# Fitting a helical minibinder to a STAS domain

An isoleucine at the start of a helix, nestled among the binder's side chains, is the landmark of this site on a STAS domain-containing protein from Micromonosporaceae. Beside it lies a surface rich in alanine and glycine, bordered by arginines and histidines. The 93-residue minibinder covers the site with its first two helices. All structures and binding effects described here are predictions, not measurements.

Target sequence: MTEATVGVETGPDGSLIIQPHGILGADDAVELRRALVDAVRHVRPLRLILDLHDVQGLDPINVGTLAAACHLGDDHKVAVFLDNSSAAVAGQLTAAGVPHHRLRGVSSPHPASSGLSHPAASASASGASPSAGAAAGVVARPCDEPGF

Starting binder: SKERRERLKTLARNFAMMLRRLFGFDIEEYEDLEEEEEDLSDDERQSKMRKLMAKIMEAADENPEEPAKKNPKIRRLVRKLFRVIKKVLRRAN

Predicted starting complex, target first:
């Protein structure tokens, strides 16, 4: 019995959404692989979306599995995207060679000193800007930070 | 670039770990296997490794009851992948 669960649902545009939950350890790797292969080989949606918003950690085996799944999708004309990962998880995936354009909506822990601040009305305020989430619609790009 | 080479090595290590822990193939048992001889760019090697691993994953699901080590198709793909991994993890790649 694993602590992680994997949800599956169909989006309104015919996308297939796989939603892993929790920390995906080595014990979860076979289930993840089978879900990905089944989605690509049998369901064959136009888009397969891995919604990682509730994934707190990935064992390196699962990082490798996800990296390989992107190419598996290409072989079967299924566009694979990895959505809503944390910055830490996105870093693991990028370090394993997942192209930035496949990493969408990456959560970024923006420090209070991130770029554009809300200026005080009298411009006399100093200090941090409480800017959460830099850009709406963050999209993974090969030449940018993942998911920004 | 140096960053691209590090990503390539990370992928190779992750794939070697997958082959060992998920499929039972230990790269140390392939010491006599020759490294890949093709002159490929880092991007081409990355793509080749991902393609080979994807094919291994797909082949394993075709016969989930069969141990991967007994499947000739998987064995052949694993040898090809190990040749690339050995090339990537050599110090002067």
């Amino acid at each position: 019995m694993t602590e992680a669960t994997v949800g599956v649902e169909t989006g309104p545009d015919g996308s297939l959404i796989i939603q892993p939950h929790g920390i995906l350890g080595a014990d979860d790797a076979v289930e993840l692989r089978r879900a990905l292969v089944d989605a690509v080989r049998h369901v064959r949606p136009l888009r397969l979306i891995l919604d990682l918003h509730d994934v707190q950690g990935l064992d390196p085996i699962n990082v490798g599995t996800l990296a390989a799944a992107c190419h598996l999708g290409d072989d079967h004309k299924v566009a694979v995207f990895l959505d809503n990962s944390s910055a830490a998880v996105a870093g693991q995936l990028t370090a394993a060679g997942v192209p930035h354009h496949r990493l969408r909506g990456v959560s970024s822990p923006h420090p209070a000193s991130s770029g554009l601040s809300h200026p005080a009305a009298s411009a006399s305020a100093s200090g941090a800007s409480p800017s959460a989430g830099a850009a709406a619609g963050v999209v993974a790009r090969p030449c940018d930070e993942p998911g920004f | 670039s140096k960053e691209r080479r590090e990503r390539l090595k990370t992928l190779a290590r992750n794939f070697a770990m997958m082959l060992r822990r998920l499929f039972g193939f230990d790269i140390e048992e392939y010491e006599d296997l020759e490294e890949e001889e093709e002159d490929l760019s880092d991007d081409e090697r990355q793509s080749k490794m991902r393609k080979l691993m994807a094919k291994i994953m797909e082949a394993a699901d075709e016969n989930p009851e069969e141990p991967a080590k007994k499947n000739p198709k998987i064995r052949r793909l694993v040898r090809k992948l190990f040749r690339v991994i050995k090339k990537v993890l050599r110090r002067a790649n």

Each variant is made from, and compared with, the best design so far, called the parent.

## The first helix and the alanine patch

Binder Leu11 rests on target Ala96. Would Leu11Ile be a step backward? Yes, predicted binding worsens greatly. Isoleucine still reaches Ala96, but neighbouring binder residues lose target Ala95 and Gly64. Branching near the backbone may shift how the helix sits.

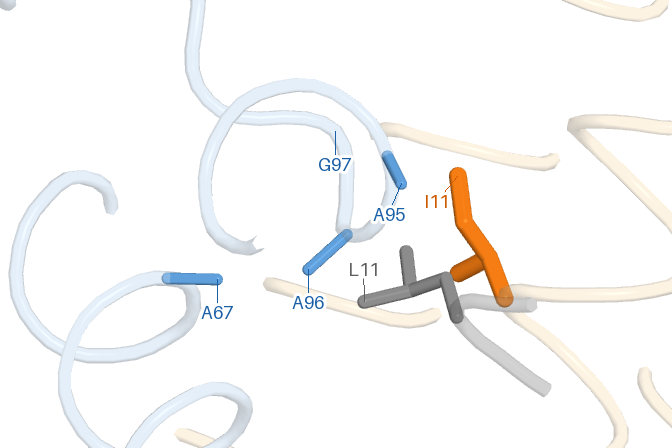
Leu11Ile beside target Ala95 and Ala96, with the old side chain gray, the new one orange and target residues blue. In every panel, a dashed line is a polar contact in that particular model; the discussion ignores those that don't recur across predictions.

Does Leu11Phe, at that same contact with target Ala96, strengthen or weaken the complex? It weakens it sharply in the prediction. No reliable bound arrangement emerges, perhaps because the ring is too bulky for leucine's place.

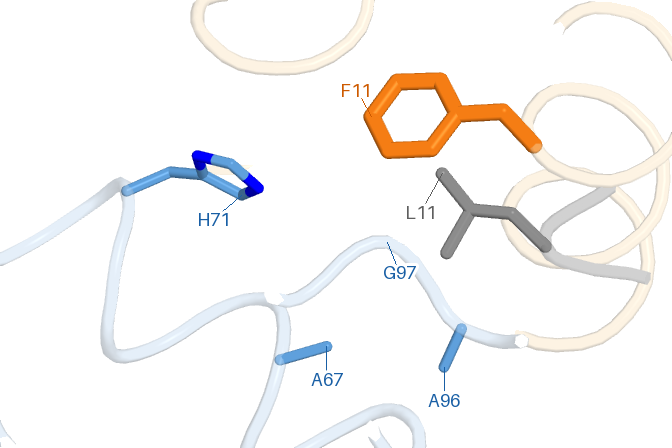
Leu11Phe near target Ala67, His71 and Ala96.

## The central surface and its borders

Binder Ala54, in the second helix, lies against target Leu72. Is Ala54Glu likely to hurt the interaction? Yes, it is expected to hurt badly. The binder can no longer be placed with confidence. A close, nonpolar contact probably has no room for a longer, charged side chain.

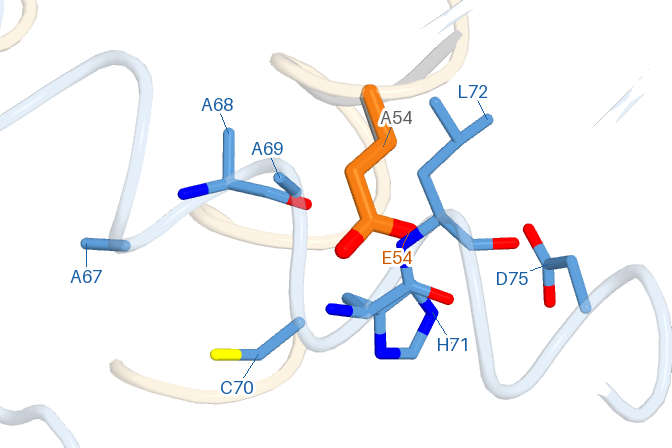
Ala54Glu, overlaid on the parent's pose, near target Ala68, His71 and Leu72.

Binder Met18 spans target Ile61, Gly64 and Thr65, while binder Ser47 grazes target His71. How does Met18His/Ser47Asn rate? Harmful to predicted binding, most likely. The asparagine hydrogen-bonds to His71, but the new histidine keeps only Ile61, and nearby hydrophobic contacts disappear. Lost packing may outweigh the new bond, though neither replacement is tested alone.

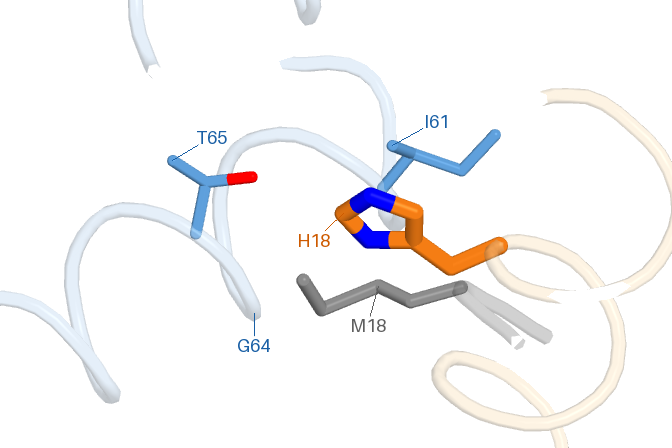
Met18His against target Ile61, Gly64 and Thr65.

Binder Asp61 forms a salt bridge with target Arg33 and touches target Val37. If we swap in Asp61Ala, does the binder hold on any differently? Yes, it loses much of its modelled hold. No convincing complex forms, plausibly because alanine offers the target's arginines no opposite charge.

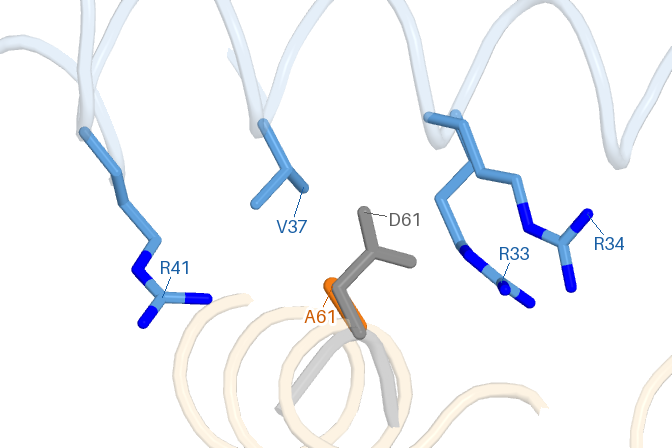
Asp61Ala, superimposed on the parent's pose, near target Arg33, Val37 and Arg41.

Binder Gln46 brushes target Gly97, and binder Met53 covers target Ala68. Would Gln46Asn/Met53Asn set the binder back? Yes, computed binding falls steeply, and the docking becomes uncertain. Losing methionine's nonpolar cover is a possible cause, but either replacement could be responsible.

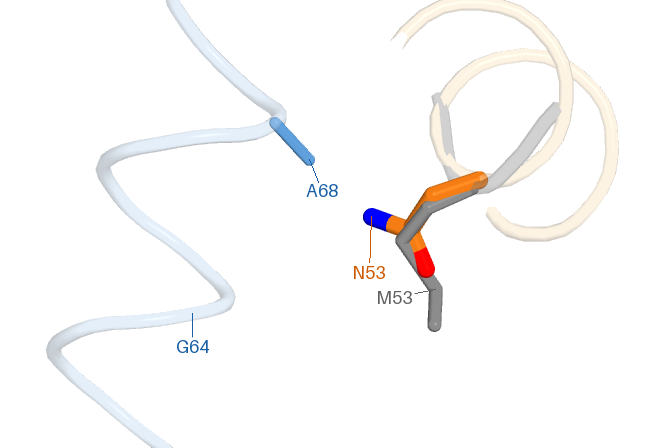
Met53Asn, laid onto the parent's pose, beside target Gly64 and Ala68.

## Around the rim

Binder Arg7 leans on target Ala95. Does Arg7Gln strengthen or weaken the complex? It is predicted to strengthen it, and this variant becomes the parent. Glutamine keeps Ala95, reaches target Gly97 and hydrogen-bonds to the backbone of target Thr94, although binder Phe23 loses target Arg33. The shorter amide seems well placed for backbone exposed at the end of a target helix.

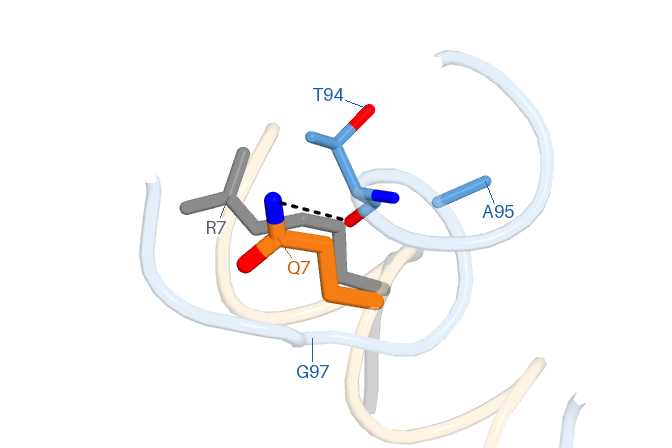
Arg7Gln beside target Thr94, Ala95 and Gly97.

Binder Arg21 pairs with target Asp59 and lies along target Ile61. Could you tell me whether Arg21Tyr is likely to hurt? Yes, the predicted damage is severe. No dependable binding position remains. A rigid, neutral ring probably cannot stand in for a flexible chain with a positive tip.

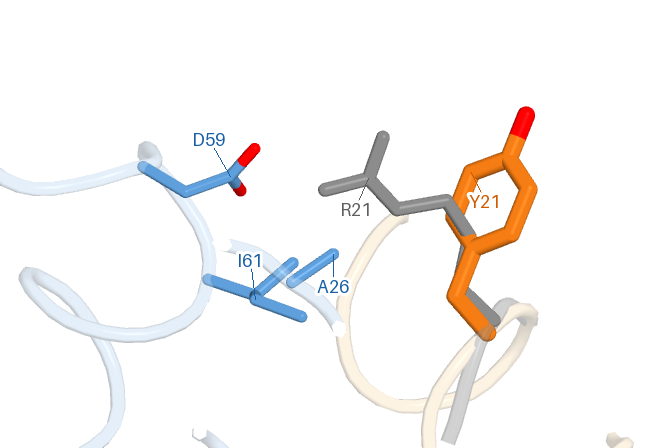
Arg21Tyr, overlaid on the parent's pose, near target Asp59 and Ile61.

Binder Glu58 touches target Arg41 and Leu72 and hydrogen-bonds to target His76. How would you rate Glu58Gln? Very harmful, by prediction, leaving the binder's placement unresolved. Since the shape hardly changes, the negative charge probably matters beside the arginine and histidine.

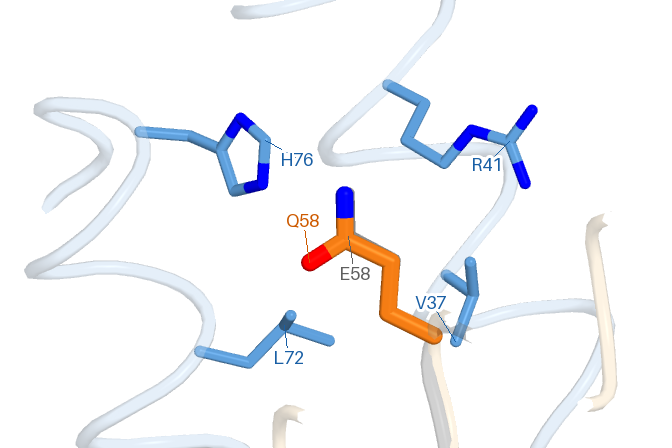
Glu58Gln, superimposed on the parent's pose, near target Arg41, Leu72 and His76.

In this parent, binder Met57 rests against target Arg33. With Met57Leu, does the binder hold on any differently? Yes, its computed hold is far weaker, with no trustworthy arrangement. Both residues are hydrophobic, so methionine's reach and unbranched shape may be what counts.

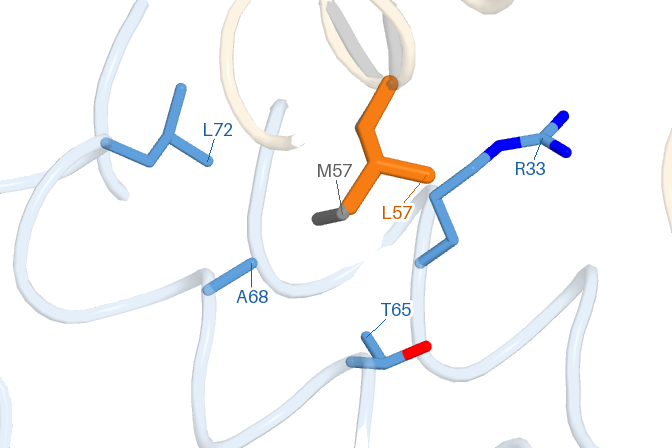
Met57Leu among target Arg33, Thr65, Ala68 and Leu72.

Binder Gln46 only skims target Ala96 and Gly97. Would Gln46Glu be a step backward? Yes, a large one for predicted binding, and the complex becomes ill-defined. Such light contact does not explain the loss, though a negative charge near backbone carbonyls could be unfavorable.

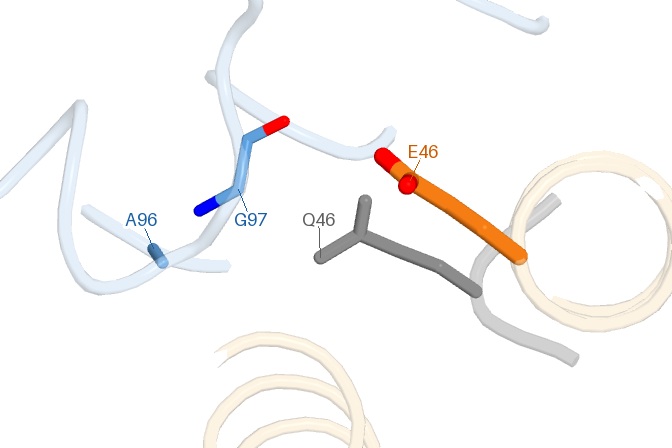
Gln46Glu beside target Ala96 and Gly97.

Binder Gln7 bonds to the backbone of target Thr94 and touches target Ala95 and Gly97. Does Gln7Trp strengthen or weaken the complex? It weakens the modelled complex. Tryptophan lies on Thr94 and Ala95 without the hydrogen bond. Arginine lacks that bond too, suggesting that it underlies glutamine's advantage.

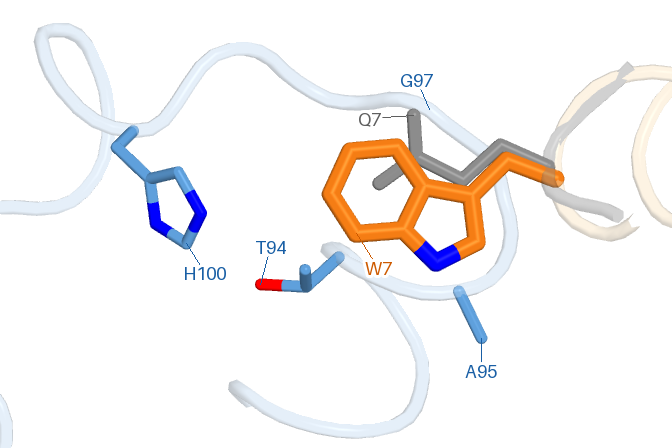
Gln7Trp near target Thr94, Ala95 and Gly97.

## The arginine-rich helix

Binder Asp61 now pairs with target Arg41 and still touches target Val37. Is Asp61Ile likely to hurt the interaction? Yes, it is expected to hurt greatly. No credible docking is found. As with alanine, removing the charge seems costly, and extra hydrophobic bulk does not compensate.

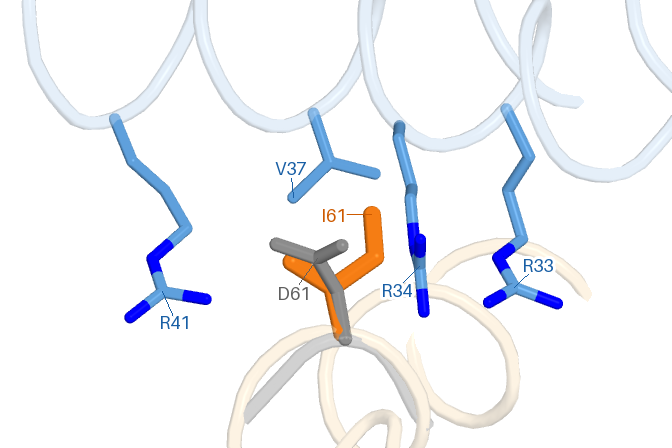
Asp61Ile, laid onto the parent's pose, near target Arg33, Val37 and Arg41.

How does Asp61Glu rate, at the same spot beside target Val37 and Arg41? Beneficial to predicted binding, and it joins Arg7Gln in the parent. Glutamate keeps Val37 and forms salt bridges with target Arg33 and Arg34. Binder Phe23 regains Arg33, while binder Leu11 eases off target Ala96. The extra methylene probably carries the charge to a better position among the arginines.

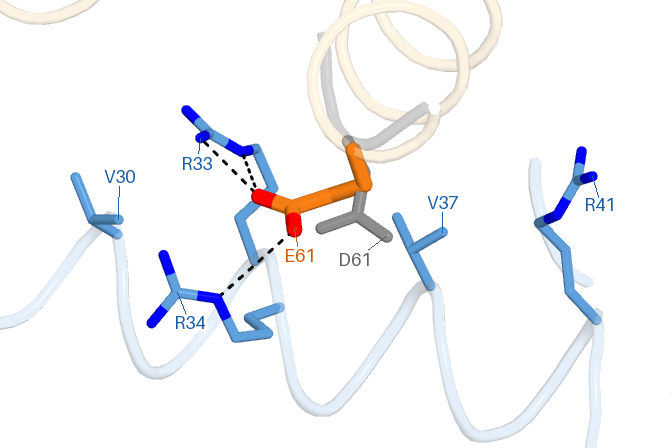
Asp61Glu among target Arg33, Arg34, Val37 and Arg41.

## Along the target's central helix

Binder Leu11 now makes only faint contact with target Ala67 and Ala96. If we swap in Leu11Tyr, does the hold change? Yes, it is predicted to loosen greatly. Tyrosine reaches Ala96 and the second helix gains contacts, but binder Gln7 loses its hydrogen bond and packing. Together with isoleucine and phenylalanine, this suggests that leucine's shape helps seat the first helix.

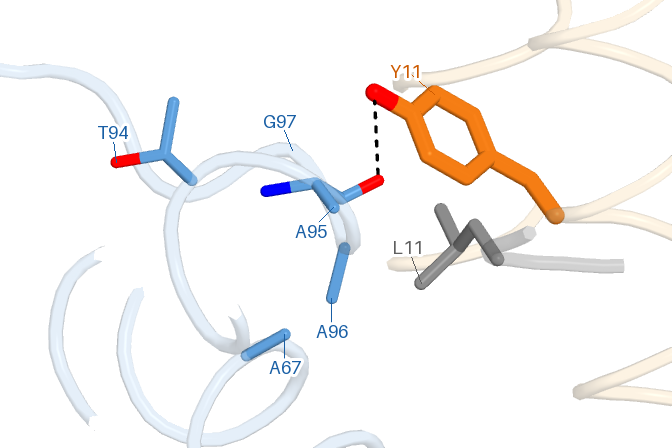
Leu11Tyr near target Ala67, Thr94 and Ala96.

Binder Lys51 lies against target His71. Would Lys51Gln be a step backward? No, predicted binding more or less stands still, and the parent keeps lysine. Glutamine maintains the contact, and binder Arg50 picks up target Ala67. Positive charge appears dispensable at binder position 51.

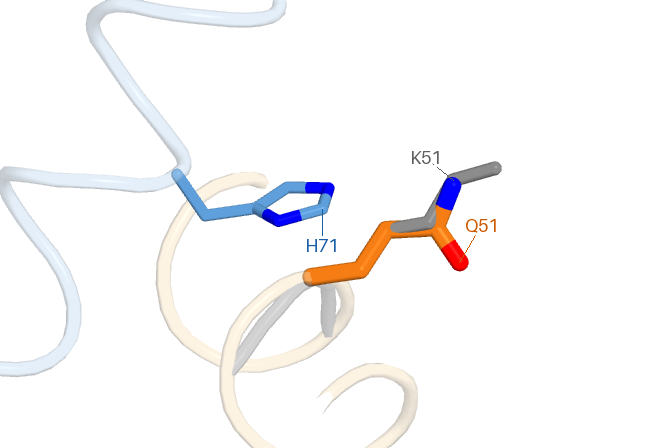
Lys51Gln against target His71.

Binder Asn14 touches target Pro60, while binder Val88, in the third helix, has no lasting target contact. Does Asn14Ile/Val88Ala strengthen or weaken the complex? It strengthens it in the prediction, and both replacements are carried forward. Isoleucine covers target Pro60 and Val63, and binder Arg50 gains a hydrogen bond to target His71, although binder Glu58 loses its salt bridge to target Arg41. A better match to the nonpolar patch is plausible, but the two replacements' effects cannot be separated.

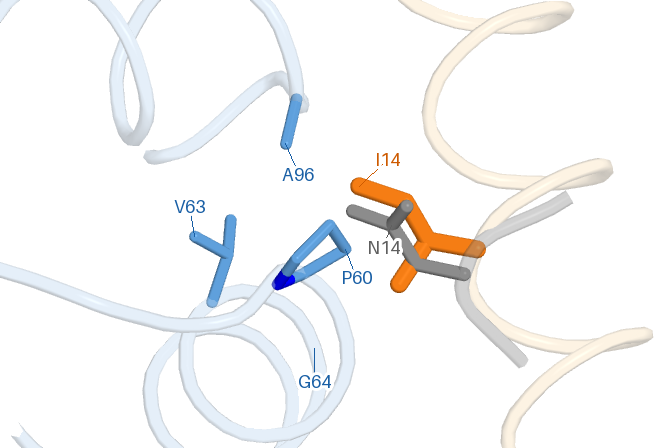
Asn14Ile beside target Pro60 and Val63.

Binder Arg21 now lies on target Ile61 without its earlier salt bridge. Could you say whether Arg21Lys is likely to hurt? No, the computed interaction stays about the same, and arginine is retained. Lysine also rests on Ile61. Unlike tyrosine, it preserves a flexible, positively charged chain, which may be all this position needs.

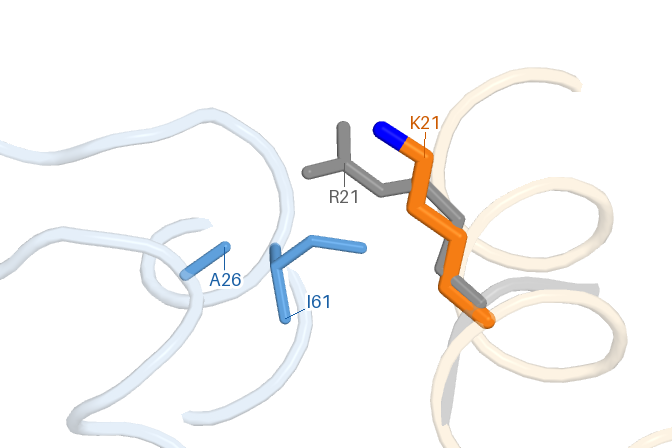
Arg21Lys near target Ala26 and Ile61.

## The whole interface

The best design is Arg7Gln/Asn14Ile/Asp61Glu/Val88Ala, predicted to bind far better than the starting binder.

Final sequence: SKERREQLKTLARIFAMMLRRLFGFDIEEYEDLEEEEEDLSDDERQSKMRKLMAKIMEAAEENPEEPAKKNPKIRRLVRKLFRVIKKALRRAN

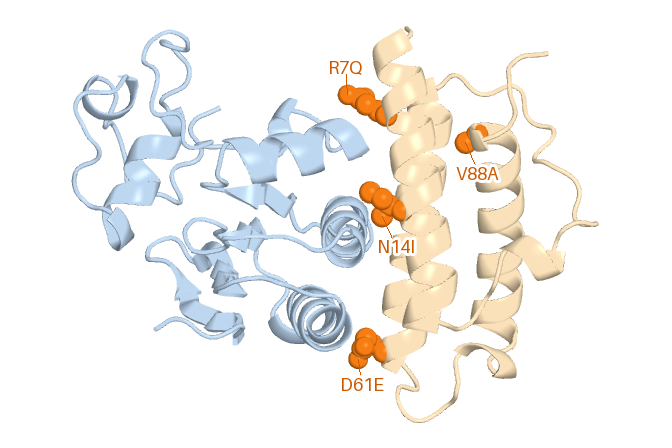
The final complex, with the target pale blue, the binder pale orange and side chains that differ from the start as orange spheres.

What does this target want from a binder? The predictions favor a closely fitted nonpolar center. Binder Met17, Met18 and Leu22 gather around target Ile61, while binder Met53, Ala54 and Met57 cover target Ala68 and Leu72. Shape appears to matter as much as hydrophobicity, with leucine preferred at binder position 11 and methionine at 57. Isoleucine at 14 suits target Pro60 and Val63, though its support comes from a paired replacement.

At the rim, they favor well-placed polar groups on the binder: glutamine at 7 for the backbone of target Thr94, glutamate at 58 for target Arg41 and His76, and glutamate at 61 for target Arg33 and Arg34. Binder position 21 accepts arginine or lysine, and 51 accepts lysine or glutamine.

The predictions argue against aromatic rings at binder positions 7, 11 and 21, glutamate at 46 or 54, and removing the negative charge at 58 or 61. Even a residue that scarcely meets the target may be costly to replace.